# A helical minibinder against a Bacillales DUF2487 domain-containing protein

The target, a DUF2487 domain-containing protein from Bacillales (possibly one domain of it): MKYTVQDMTIFQQQKQFIDTAIVPLVQLDFSEQALLQSSMAASYLLSLTNYIEQQFKGRMVLLPPVCYTMMLRSPTLLQNIHEELENGGFRHIFYITTDVSWRTIDAEKAIIWLPPIPLESMDQNVRKSILEDQLKQILPTFLADWNTGQ

The starting binder, 63 residues long: MTRQELIEYLNEETARFNEKLPLYKEALKKSGLSPEYARETIKAFVEFFKEFQETFREMIRNA

Here is the predicted structure of the unmutated complex.
């Protein structure tokens, strides 16, 4: 499911089955030294999260990305968005990012980190295979949270 | 999964990772990113895969 009128109409009718939210976390950096690397990281993350949504259409809603700069990155950045999603009926909320700084931040939330991959420099057949491999590597995190019932 | 199935899966995924790592390195060279960032990103990719391997090694020990 994506954040569209068409899909959210179905979501309202199927909340007991569509119980998982995926929120991309995108760092913006327009400095000369980081513009290209932040743009590569963002485009990879959006490609990955679109691929994940396609594999779990009957259970997941892929939300628009939360975009932030380095100064806004904090334990509380996600608090109001998280409350909104909980009130919306999501039992499972995953934040997915390529920004390694989140690994040392205790946001008391499920944050999945993975390194960025420069998909734009790859052939299409390689891109799909890479995205498949990355999903396999994070899939245990989804399964663990889904299986606990909490 | 059985212990043997977990061992085979881990071996297969490790072989796939090793096969794709040169493609990832080449893509970083073509991307126009700095050599320093490319090296850091490769290191992070290798460490991320090692964490995945440790998850499966623990599963094998407990199987």
């Amino acid at each position: 499911m994506k954040y569209t009128v068409q899909d959210m109409t179905i979501f309202q009718q199927q909340k007991q089955f569509i119980d998982t939210a995926i929120v991309p976390l995108v760092q913006l950096d327009f400095s000369e030294q980081a513009l290209l690397q932040s743009s590569m990281a963002a485009s990879y993350l959006l490609s990955l999260t679109n691929y994940i949504e396609q594999q779990f259409k009957g259970r997941m809603v892929l939300l628009p990305p939360v975009c932030y700069t380095m100064m806004l990155r904090s334990p509380t950045l996600l608090q109001n968005i998280h409350e909104e999603l909980e009130n919306g009926g999501f039992r499972h909320i995953f934040y997915i990012t390529t920004d390694v700084s989140w690994r040392t931040i205790d946001a008391e939330k499920a944050i999945i980190w993975l390194p960025p991959i420069p998909l734009e420099s790859m052939d299409q057949n390689v891109r799909k295979s890479i995205l498949e491999d990355q999903l396999k590597q994070i899939l245990p995190t989804f399964l663990a949270d889904w299986n606990t019932g909490q | 999964m059985t212990r043997q199935e977990l061992i085979e899966y881990l071996n297969e995924e490790t072989a796939r990772f090793n096969e794709k790592l040169p493609l990832y390195k080449e893509a970083l060279k073509k991307s126009g990113l700095s050599p320093e960032y490319a090296r850091e990103t490769i290191k992070a990719f290798v460490e991320f895969f090692k964490e995945f391997q440790e998850t499966f090694r623990e599963m094998i020990r407990n199987a």

The site centres on a largely nonpolar stretch of the target, from strand residues Trp113 and Leu114 through Pro115, Pro116, Ile117 and Pro118 to Met122. Flanking it are a helix carrying Leu36, Gln37 and Met40 and a more polar one carrying Ser129, Asp133, Lys136 and Gln137. The binder covers the site with two helices and their connecting loop. Every structure and binding outcome here is computed rather than measured.

Each design makes one or two swaps in the incumbent, the best binder so far.

## The proline-rich loop and the flanking helices

Design 1 is the p.Leu28Phe variant, and its predicted binding is stronger than that of the start. On the binder's first helix, Leu28 rests against target Pro118. Phenylalanine keeps that contact and also reaches target Met40, while binder Ser31 settles against Pro118. The larger ring probably helps by bridging the two nonpolar surfaces. This becomes the incumbent.

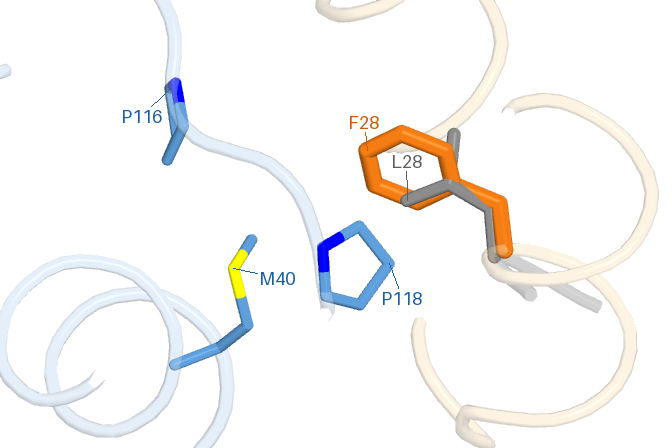
The p.Leu28Phe swap near target Met40, Pro116 and Pro118, with the old side chain gray, the new one orange and target residues blue. Here and below, any dashes link polar atoms that lie close in one sampled model; the text counts only contacts that most of the models share.

Design 2, p.Ala27Ser + p.Tyr37Trp, is predicted to weaken binding greatly. Binder Ala27 touches target Met122 and makes a backbone hydrogen bond to target Ser121; serine keeps both partners and adds a hydrogen bond to the Pro118 backbone. On the second helix, tryptophan retains tyrosine's contacts with target Gln37 and Met40 and adds Pro116. However, binder Phe28 loses target Met40, and binder Lys20 loses target Ile130. Either swap could be responsible, and neither is kept.

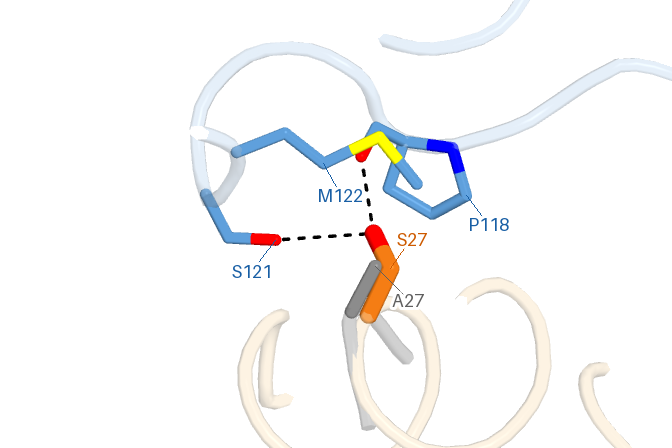
The p.Ala27Ser swap beside target Pro118, Ser121 and Met122.

Introduced into the incumbent as design 3, p.Phe56Met produces a large gain in predicted binding. Both side chains, far along the second helix, only graze target Pro140, so the local contacts do not explain it. Elsewhere, binder Tyr9 now lies against target Lys136 and hydrogen-bonds to its backbone, and binder Arg16 packs against target Asp133. Perhaps flexible methionine lets the helices seat differently. The swap is carried forward.

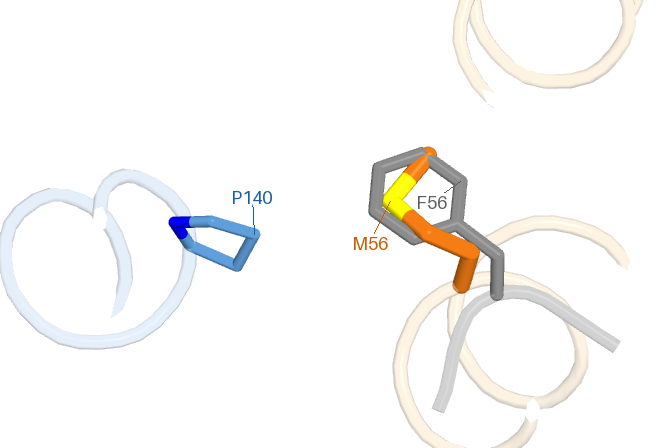
The p.Phe56Met swap near target Pro140.

Design 4, p.Tyr37Leu, looks like a worse binder than the incumbent in the model. Leucine still touches target Gln37 but gives up tyrosine's contact with Met40, and binder Phe28 loses Met40 too. The shorter, branched chain seems unable to support this cluster, and tyrosine stays.

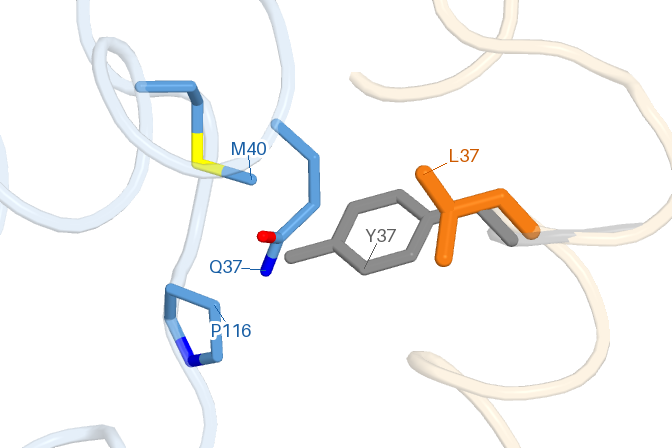
The p.Tyr37Leu swap with target Gln37, Met40 and Pro116.

The calculations indicate that design 5, p.Glu13Lys + p.Phe28Ile, strongly disfavors complex formation. Binder Glu13, on the first helix, touches target Lys136 but sits near the like charge of Asp133; lysine trades that mismatch for one with Lys136. Isoleucine keeps target Pro118 and loses Met40. Binder Tyr9 also lets go of Lys136, although binder Arg16 gains a salt bridge to target Glu132. The swaps' effects cannot be separated, and both are dropped.

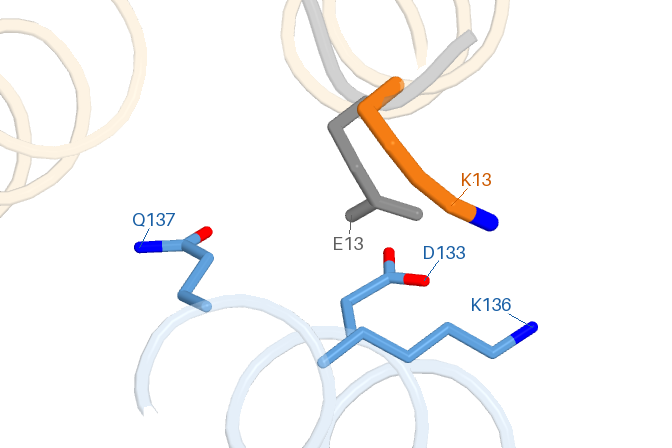
The p.Glu13Lys swap with target Asp133, Lys136 and Gln137.

Design 6 is the p.Tyr37Gln variant, whose modelled binding is weaker than the incumbent's. The new glutamine hydrogen-bonds to the backbone of target Gln33, and binder Thr41 to target Gln37. Tyrosine's packing on target Gln37 and Met40 is gone, however, and binder Phe28 again parts from Met40. The polar contacts apparently do not repay the lost packing, so the incumbent stands.

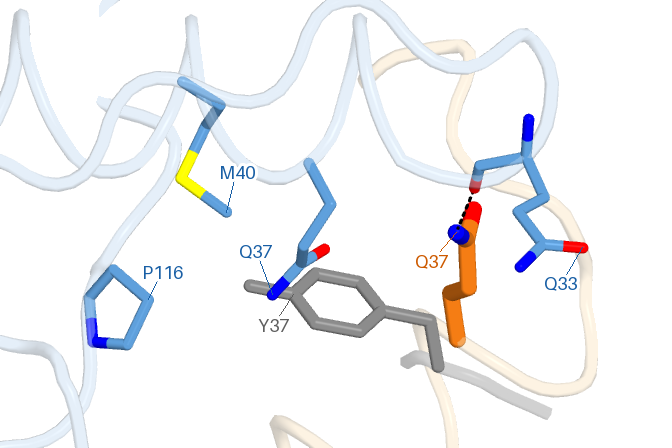
The p.Tyr37Gln swap among target Gln33, Gln37, Met40 and Pro116.

## Along the target's Asp133 to Pro140 helix

Design 7, p.Met59Leu, leaves predicted binding about as it is. Near the binder's C-terminus, methionine and leucine alike only brush target Pro140, so exchanging these nonpolar chains presumably matters little. Methionine remains.

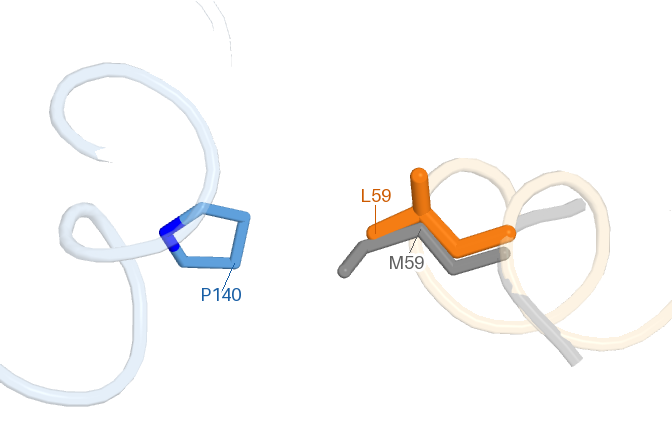
The p.Met59Leu swap near target Pro140.

Introduced as design 8, p.Tyr9Trp produces no net change in computed binding. Tyrosine's packing and backbone hydrogen bond at target Lys136 give way to indole contacts with target Leu139, Pro140 and Leu143. This seems an even trade for a nonpolar patch, and it is not adopted.

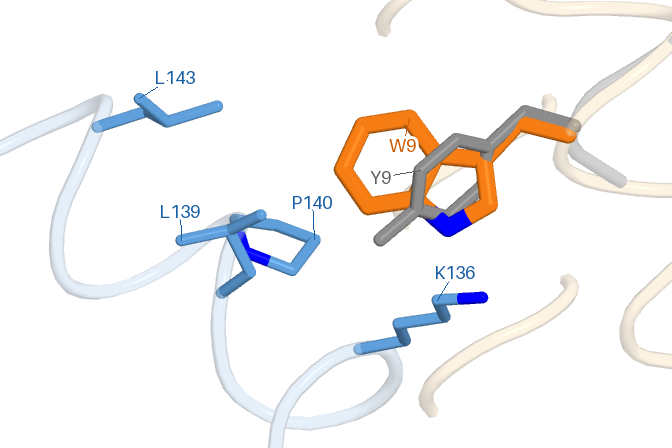
The p.Tyr9Trp swap with target Lys136, Leu139, Pro140 and Leu143.

Design 9, p.Glu13Arg + p.Phe48Asn, looks like a better binder than the incumbent in the prediction. Arginine turns the like-charge pairing with target Asp133 into a salt bridge, though it lies against positive Lys136. On the second helix, binder Phe48 touches target Trp113, Leu114, Pro115, Gln137 and Ile138; the smaller asparagine packs only against Trp113 and Pro115 but hydrogen-bonds to Gln137. Both swaps plausibly suit the polar helix, and neither can be credited alone. Both enter the incumbent.

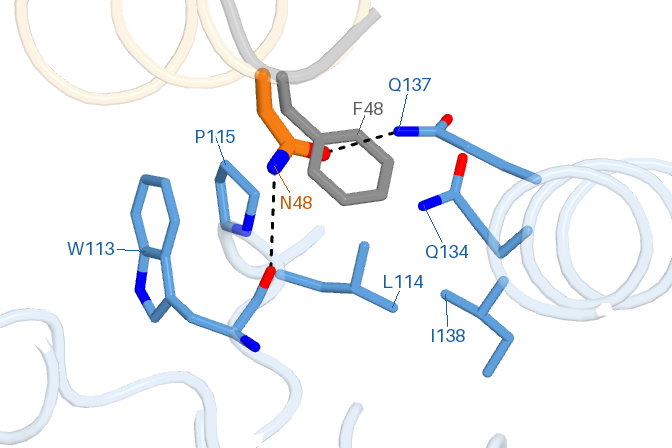
The p.Phe48Asn swap among target Trp113, Leu114, Pro115, Gln134, Gln137 and Ile138.

The calculations indicate that design 10, p.Tyr9Phe, is neutral toward complex formation. Removing the hydroxyl costs the hydrogen bond to the target Lys136 backbone, but the ring still leans on that residue. The bond therefore appears dispensable. The incumbent keeps tyrosine.

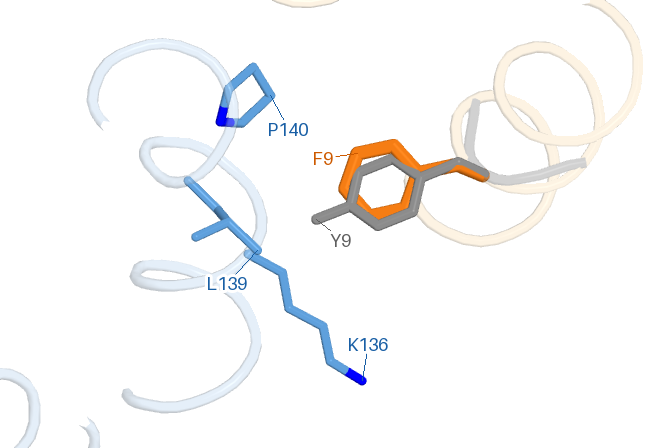
The p.Tyr9Phe swap with target Lys136, Leu139 and Pro140.

Design 11 is the p.Arg16Lys variant, with predicted binding on par with the incumbent's. In this background binder Arg16, on the first helix, scarcely reaches target Asp133, and lysine does likewise with the same charge. Arginine stays.

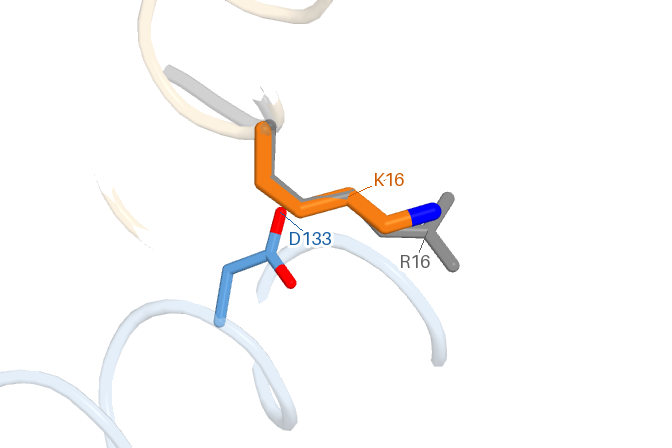
The p.Arg16Lys swap near target Asp133.

Design 12, p.Glu12Lys + p.Arg39Lys, leaves modelled binding essentially unchanged. These positions, one on each binder helix, make no lasting contact with the target before or after. Binder Arg16 gains a hydrogen bond to target Ser129 and a salt bridge to Asp133, without evident benefit. Neither swap is retained.

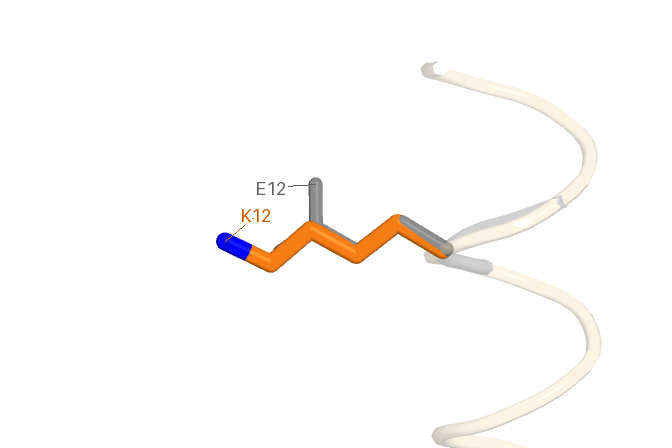
The p.Glu12Lys swap, with no target residue near enough to draw.

## The connecting loop and the binder's helical faces

Introduced as design 13, p.Leu33His produces no net change in predicted binding. From the binder's loop, histidine covers target Leu36, Gln37 and Met40 just as leucine does, suggesting that its flat ring offers comparable packing despite being more polar. Leucine is kept.

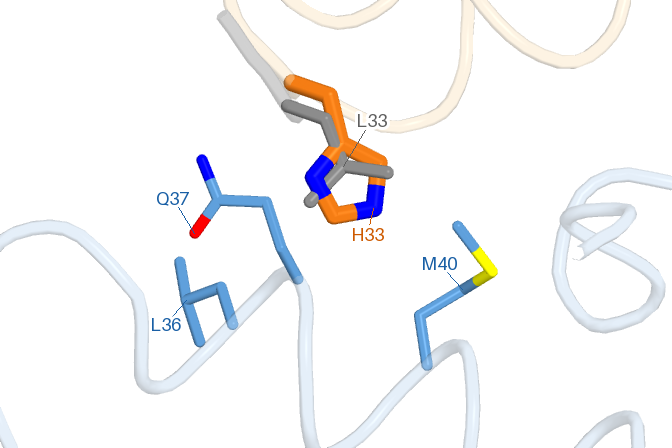
The p.Leu33His swap against target Leu36, Gln37 and Met40.

Design 14, p.Arg13Met, looks neither better nor worse than the incumbent in the model. Methionine sheds both the salt bridge to target Asp133 and the like charge beside Lys136, and lies along those residues and Gln137. Binder Arg16 now forms a salt bridge to Asp133, which may compensate. The incumbent is unchanged.

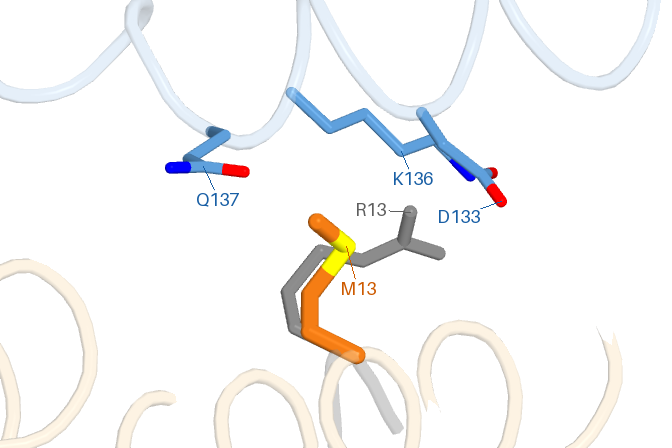
The p.Arg13Met swap with target Asp133, Lys136 and Gln137.

The calculations indicate that design 15, p.Arg13Phe, strongly disfavors complex formation. Phenylalanine also forfeits the salt bridge and touches the same target residues as methionine, and binder Arg16 again pairs with target Asp133, though now near the like charge of Lys136. These contacts hardly explain so large a loss. A rigid ring may fit between the charged residues less well than a flexible chain. The swap is discarded.

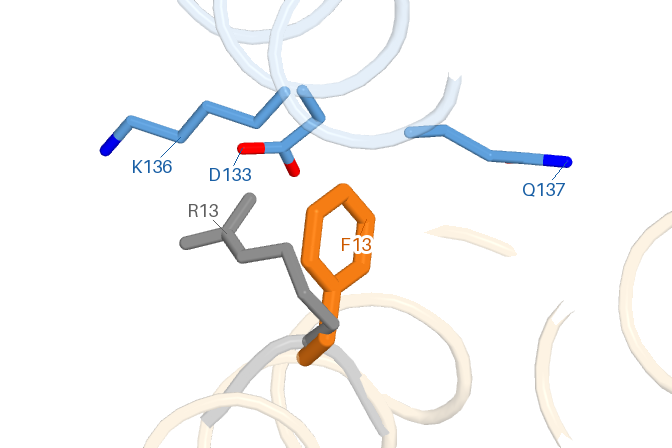
The p.Arg13Phe swap with target Asp133, Lys136 and Gln137.

Design 16 is the p.Phe45Asp variant, and its computed binding is level with the incumbent's. Binder Phe45, on the second helix, lies against target Pro115 and Ile117; aspartate keeps only Pro115, and binder Ser31 leaves target Pro118. A charge beside a nonpolar loop would usually be costly, but new bonds from binder Arg16 to target Ser129 and Asp133 may offset it. Phenylalanine stays.

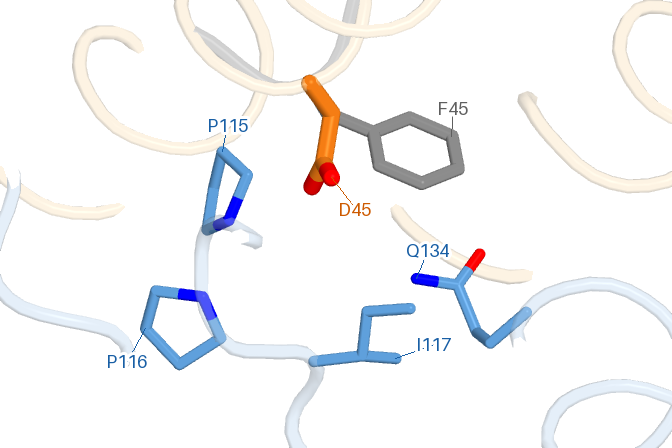
The p.Phe45Asp swap near target Pro115, Pro116, Ile117 and Gln134.

Design 17, p.Leu33Asn + p.Phe52Met, is predicted to weaken binding greatly. Asparagine only skims target Leu36, Gln37 and Met40, which leucine covers. On the second helix, methionine keeps phenylalanine's contact with target Gln137 and adds Leu114 and Ile138, but binder Asn48 loses its hydrogen bond to Gln137. Either loss could matter, and neither swap is carried forward.

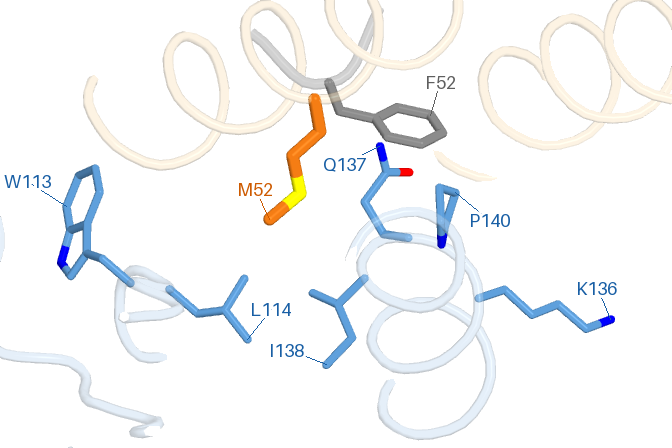
The p.Phe52Met swap among target Trp113, Leu114, Lys136, Gln137, Ile138 and Pro140.

## The whole interface

The best of the series is design 9, carrying p.Glu13Arg + p.Leu28Phe + p.Phe48Asn + p.Phe56Met. It is predicted to bind far better than the start, with a confidently modelled interface.

Its sequence: MTRQELIEYLNERTARFNEKLPLYKEAFKKSGLSPEYARETIKAFVENFKEFQETMREMIRNA

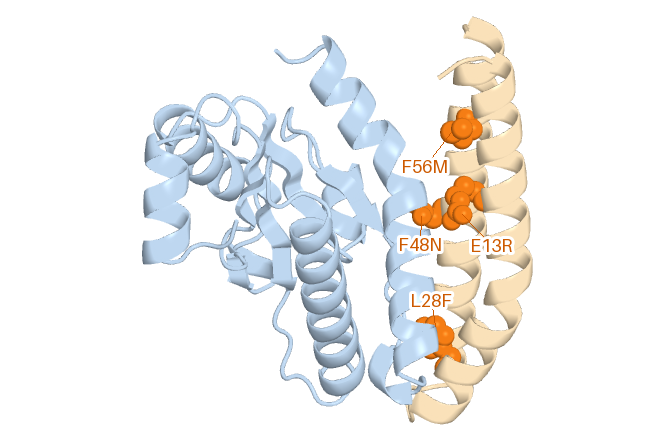
The final complex, with the target pale blue, the binder pale orange and side chains that differ from the start as orange spheres.

The predictions favor a binder that packs around target Met40, with phenylalanine at binder position 28, tyrosine at 37, and leucine or histidine at 33. Every design that loses the contact between binder Phe28 and target Met40 ranks lower, even with new hydrogen bonds. In the middle of the site, binder Tyr24, Ala27, Thr41, Ala44 and Phe45 cover the target's strand and proline-rich loop, although position 45 tolerates aspartate.

Along the polar helix, the favored design has binder Arg13 and Lys20 paired with target Asp133, and binder Asn48 and Phe52 against target Gln137. Binder position 13 seems to want a long, flexible chain, with methionine serving as well as arginine. Position 9 accepts any of the three aromatics tried, and position 56 strongly prefers methionine to phenylalanine despite little direct contact.

The predictions argue against phenylalanine at binder position 13 and leucine or glutamine at 37. They also disfavor Ser27 with Trp37, Lys13 with Ile28, and Asn33 with Met52, though these binder swaps are assessed only as pairs.